# Shaping a minibinder against a DUF1566 protein

The starting design is a helical minibinder of 93 residues, lying across the strands and loops of a DUF1566 domain-containing protein from Rhodanobacteraceae.

Target: MSLLQNLTFIKIGATGEALPIEATEWDAVHVPELGLMYSADNVGGKRLDEEDADAACSALTLGGFTDWAQPSHRFELEAILDLSKYGPAIDERFFRNVKNDWYRTKHAITGSSGYVWFVRFSDGSVNGNYRNGRCWCRAVRSVSPSGQ

Starting binder: MELTEKELQRAILKIMRAEGIEPNEAVEKYFEENPEAFEANVEYAKKTGKHNSFSRTGYIIMLSDEEFEKQAKKMDPETREILKELREEYKKQ

The binder's helix 2 rests on the target's W117 and V126 and makes polar contacts with R74 and E78. Helix 3 covers the target's I109, Y115 and Y130. The next loop follows the strand around target N127, and helix 4 reaches target L83.

All structures and binding changes here are computed, and none is confirmed by measurement. Each round modifies the parent, the best design so far.

## Around the target's N-terminus and L83–Y86 loop

Is the Q93->Y variant a tighter or a looser binder than the parent? Looser, the prediction says. Q93 ends the binder chain and only grazes target M1. The variant cannot be placed reliably on the target, so contacts offer no explanation.

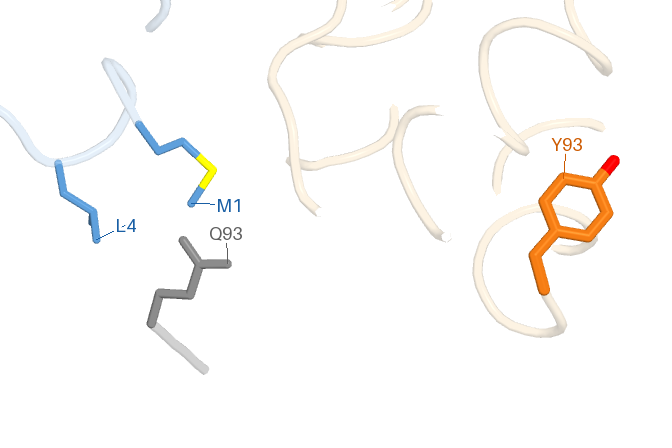
Q93->Y overlaid on the parent's pose near target M1 and L4, with the old side chain gray, the new one orange and target residues blue. Dashes in these pictures mark polar contacts in a single prediction; the text follows the consensus of the predictions, so the two can differ.

Is L63->F likely to strengthen binding? Yes, likely. In a binder loop, L63 only brushes the target's L83, S84 and K85, whereas phenylalanine settles against S84 and Y86. The broad ring probably fills space that leucine leaves open. Although binder N24 loses its hydrogen bond to target E78, F63 is carried forward.

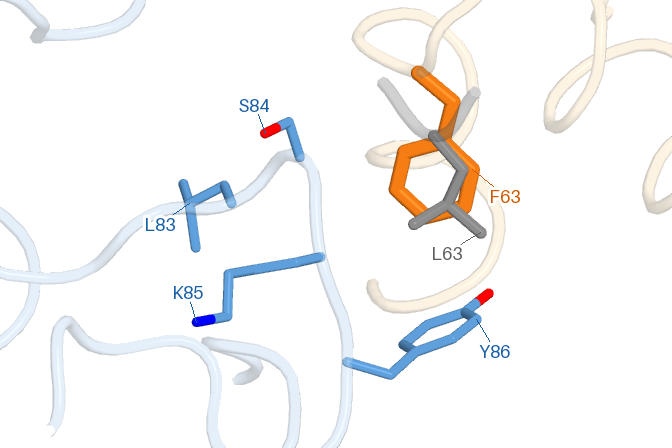
L63->F beside target L83, S84, K85 and Y86.

Does T57->I compromise binding? Yes, severely in the prediction. The binder's loop residue T57 has no lasting contact with the target, and the variant yields no dependable pose. Isoleucine removes a hydroxyl and adds bulk, which might disturb the loop itself.

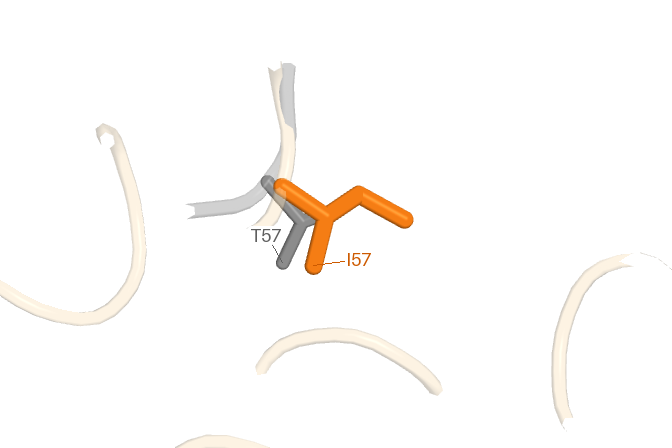
T57->I, with no target residue near enough to draw.

How's binding affected by Q71->L? Very negatively, according to the model. Q71, on binder helix 5, sits at the fringe of target Y86. With leucine there is no trustworthy pose to interpret.

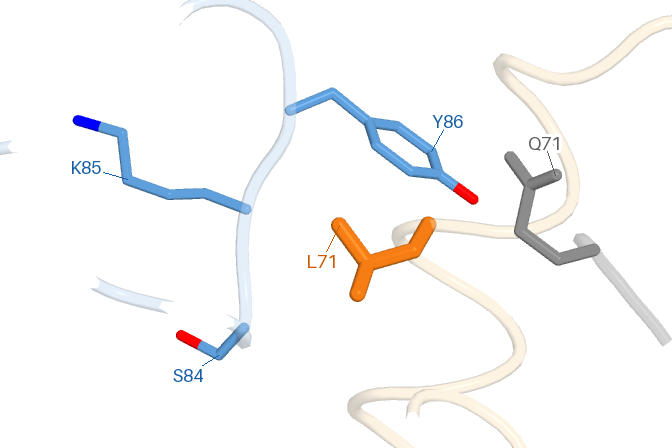
Q71->L overlaid on the parent's pose near target S84, K85 and Y86.

## Helix 2 and the target's R74

Does E25->D make a tighter or a looser binder? Tighter, as computed. On binder helix 2, E25 hardly reaches target R74, but aspartate forms a salt bridge with it. The charge is unchanged, so the shorter side chain probably positions it better. Binder N24 also regains its hydrogen bond to target E78. D25 joins F63 in the parent.

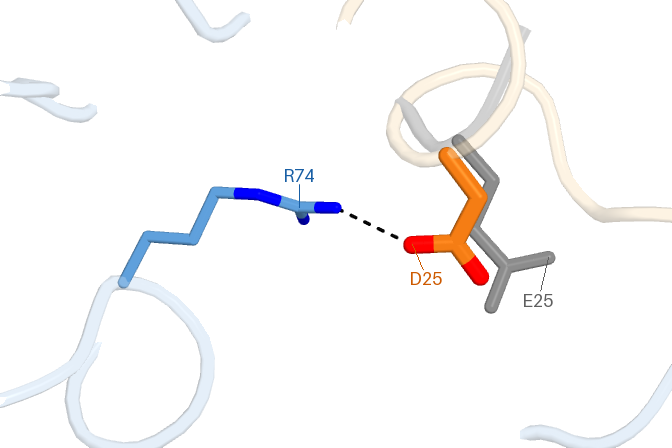
E25->D beside target R74.

## Helix 5, the central loop and helix 3

Is Q71->L likely to strengthen binding in this new parent? No, it probably weakens it greatly. Glutamine now lies against target Y86, and leucine spreads over S84, K85 and Y86. Meanwhile, binder M62 comes away from target L3, L83 and S84. The extra contact at one position may come at the expense of packing nearby.

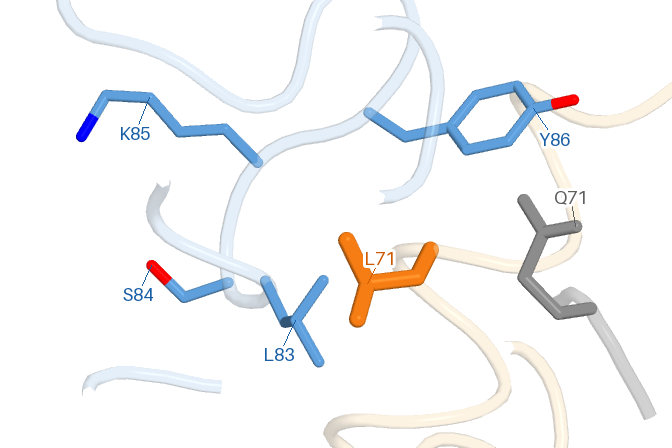
Q71->L near target L83, S84, K85 and Y86, with the parent overlaid on the new pose.

Does N52->V + T57->I + Q71->L compromise binding? Yes, the predicted loss is large. In the binder's central loop, V52 keeps asparagine's backbone hydrogen bond to target N127, and position 57 stays clear of the target. L71 touches target K85 in place of Y86, and binder M62 loses the same packing as before. The blame cannot be divided among the three.

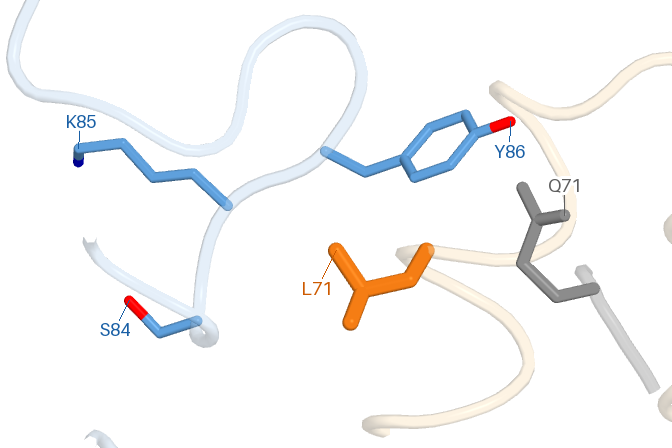
Q71->L near target S84, K85 and Y86, with the parent overlaid on the new pose.

How's binding affected by N52->V alone? The model has it falling sharply. This time the backbone hydrogen bond to target N127 disappears, and valine merely skims W102 and N127. Binder R56 and Y59 also lose their packing on target D123 and L83, respectively. A side chain can influence a backbone bond by changing the loop's shape, which may be happening here.

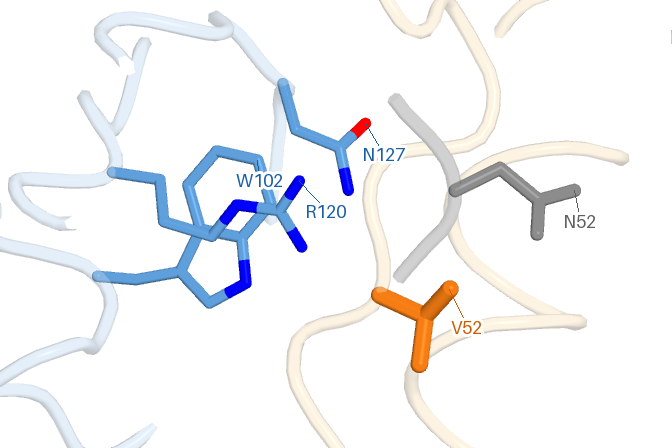
N52->V near target W102, R120 and N127.

With D25 in the parent, is the T57->I variant tighter or looser? Predicted to be looser, though the drop is less severe than before. Neither threonine nor isoleucine holds a steady contact with the target, so the contacts leave this loss unexplained.

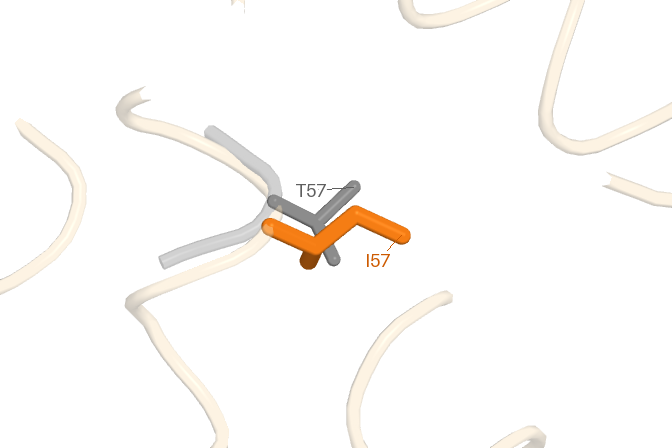
T57->I, with no target residue within drawing range.

Is V42->Q + N52->V + T57->I likely to strengthen binding? No, it probably weakens it. On binder helix 3, V42 lies against target Y115 and Y130. Glutamine keeps Y115 and trades Y130 for a hydrogen bond to the G128 backbone. V52 retains the backbone bond to target N127, and I57 remains out of contact. Binder M62 and F63 lose packing on target S84 and K85, respectively, which may offset the new bond.

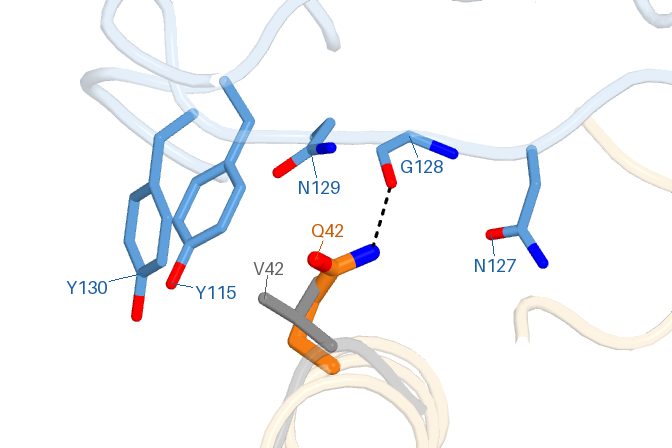
V42->Q beside target Y115, N127, G128, N129 and Y130.

## Position 63 and the target's S84–Y86

Does F63->M compromise binding? Yes, heavily, by the model's estimate. In the parent, the binder's ring covers target S84, K85 and Y86, while the methionine variant has no reliable pose. Since phenylalanine also outperforms leucine, this arrangement seems to favor a flat aromatic ring over a merely hydrophobic side chain.

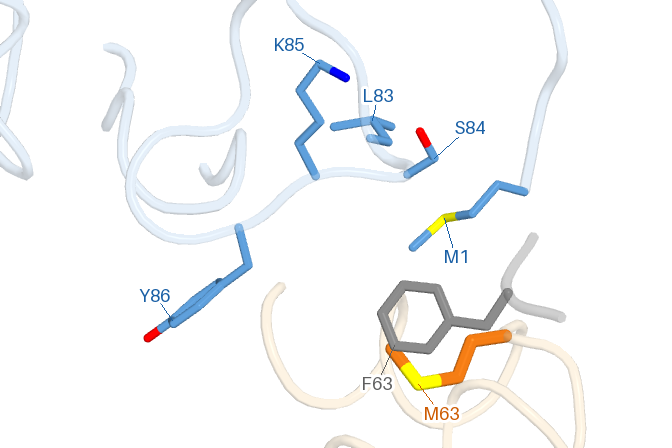
F63->M near target M1, L83, S84, K85 and Y86.

## Along the target's G124–Y130 strand

How's binding affected by V42->Q + Y44->N + N52->V? Positively, in the prediction. Binder Q42 again swaps target Y130 for a hydrogen bond to the G128 backbone, and V52 keeps the backbone bond to N127. Position 44, on helix 3, has no stable target contact as either residue.

The pose shifts, bringing binder E32 against target I109 and W117 and into a hydrogen bond with the T110 backbone. Binder H51 leaves target W102, and binder S53 loses its bond to S125. The new seating may explain the gain, but no single substitution can take the credit. All three are carried forward.

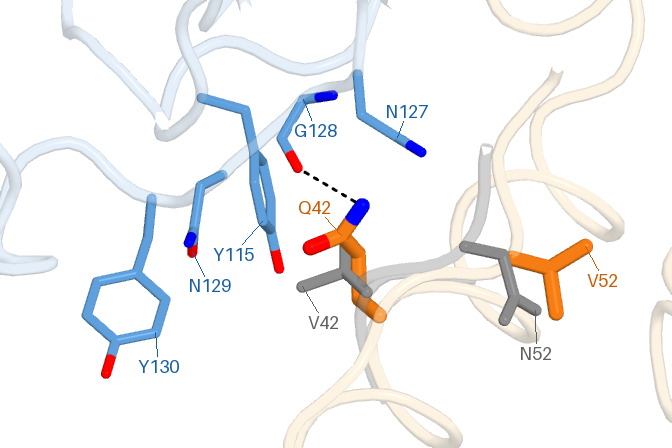
V42->Q and N52->V near target Y115, N127, G128, N129 and Y130.

Is the N24->A variant tighter or looser? Much looser, the model predicts. From binder helix 2, N24 hydrogen-bonds to target E78 and the G124 backbone while resting on V126. Alanine's methyl group can make neither bond, and no convincing pose emerges, suggesting that the amide anchors this helix.

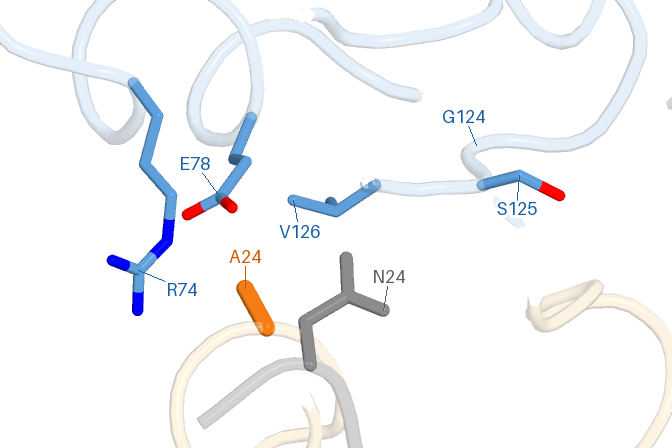
N24->A near target R74, E78, G124, S125 and V126.

## The target's Y86 and D123

Is L86->K likely to strengthen binding? Yes, likely. On binder helix 6, leucine makes no persistent target contact, but lysine lies against the target's Y86. Its long carbon chain can plausibly cover the ring while leaving the charge in water. Binder D76 and T57 also gain hydrogen bonds to the backbone at target S84 and D123, respectively. K86 stays in the parent.

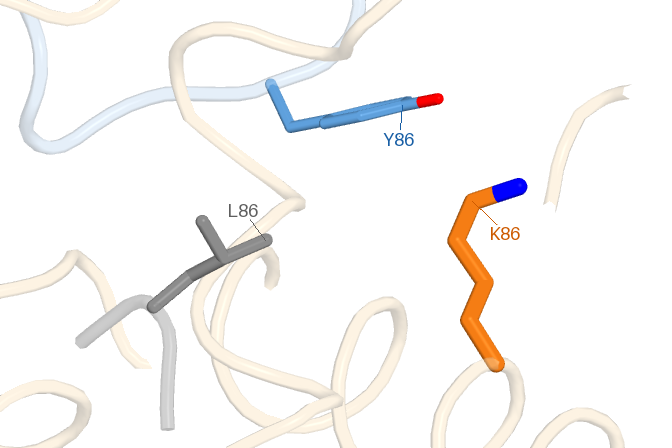
L86->K beside target Y86, with the parent overlaid on the new pose.

Does S55->A compromise binding? Yes, it is expected to. The binder's loop residue S55 both touches target D123 and hydrogen-bonds to it. Alanine preserves the packing without the bond, so the hydroxyl probably matters. Binder L83 also loses contact with target Y86.

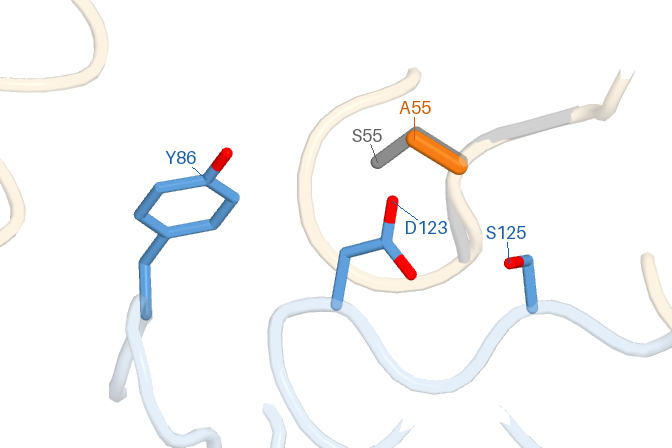
S55->A near target Y86, D123 and S125.

## What this target wants

The best design carries E25->D + V42->Q + Y44->N + N52->V + L63->F + L86->K, and is predicted to bind far better than the start.

Final binder: MELTEKELQRAILKIMRAEGIEPNDAVEKYFEENPEAFEANQENAKKTGKHVSFSRTGYIIMFSDEEFEKQAKKMDPETREILKEKREEYKKQ

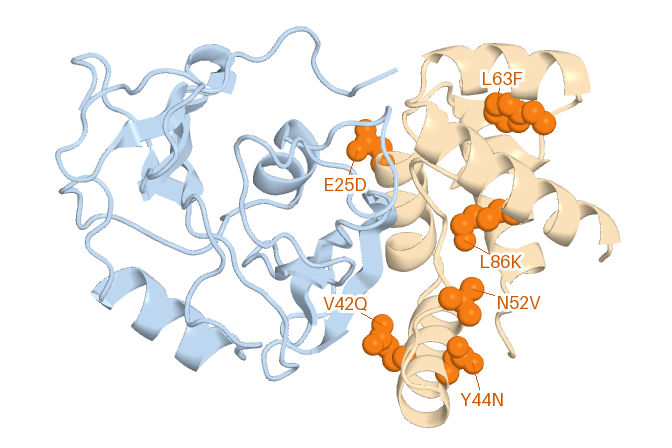
The final complex, with the target pale blue, the binder pale orange and side chains that differ from the start as orange spheres.

The predictions favor well-placed polar groups: an amide at binder position 24 for target E78 and G124, a short acid at 25 for R74, and a hydroxyl at 55 for D123. In the confidently modelled final interface, binder Q42 and H51 hydrogen-bond to the target's G128 backbone, while N41, V52 and S53 bond to N127.

Packing surrounds these bonds. Binder E28, F31 and E32 cover target W117, and F38 covers I109 and Y115. Helix 6 meets target Y86 through T79, I82, L83 and K86, with lysine preferred to leucine at 86. Phenylalanine is favored at binder position 63 in the earlier pose, though it is no longer among the final contacts.

The predictions argue against alanine at binder positions 24 and 55, isoleucine at 57, methionine at 63, leucine at 71 and tyrosine at 93. Valine at 52 is favored only together with Q42 and N44, so those three are best treated as a set.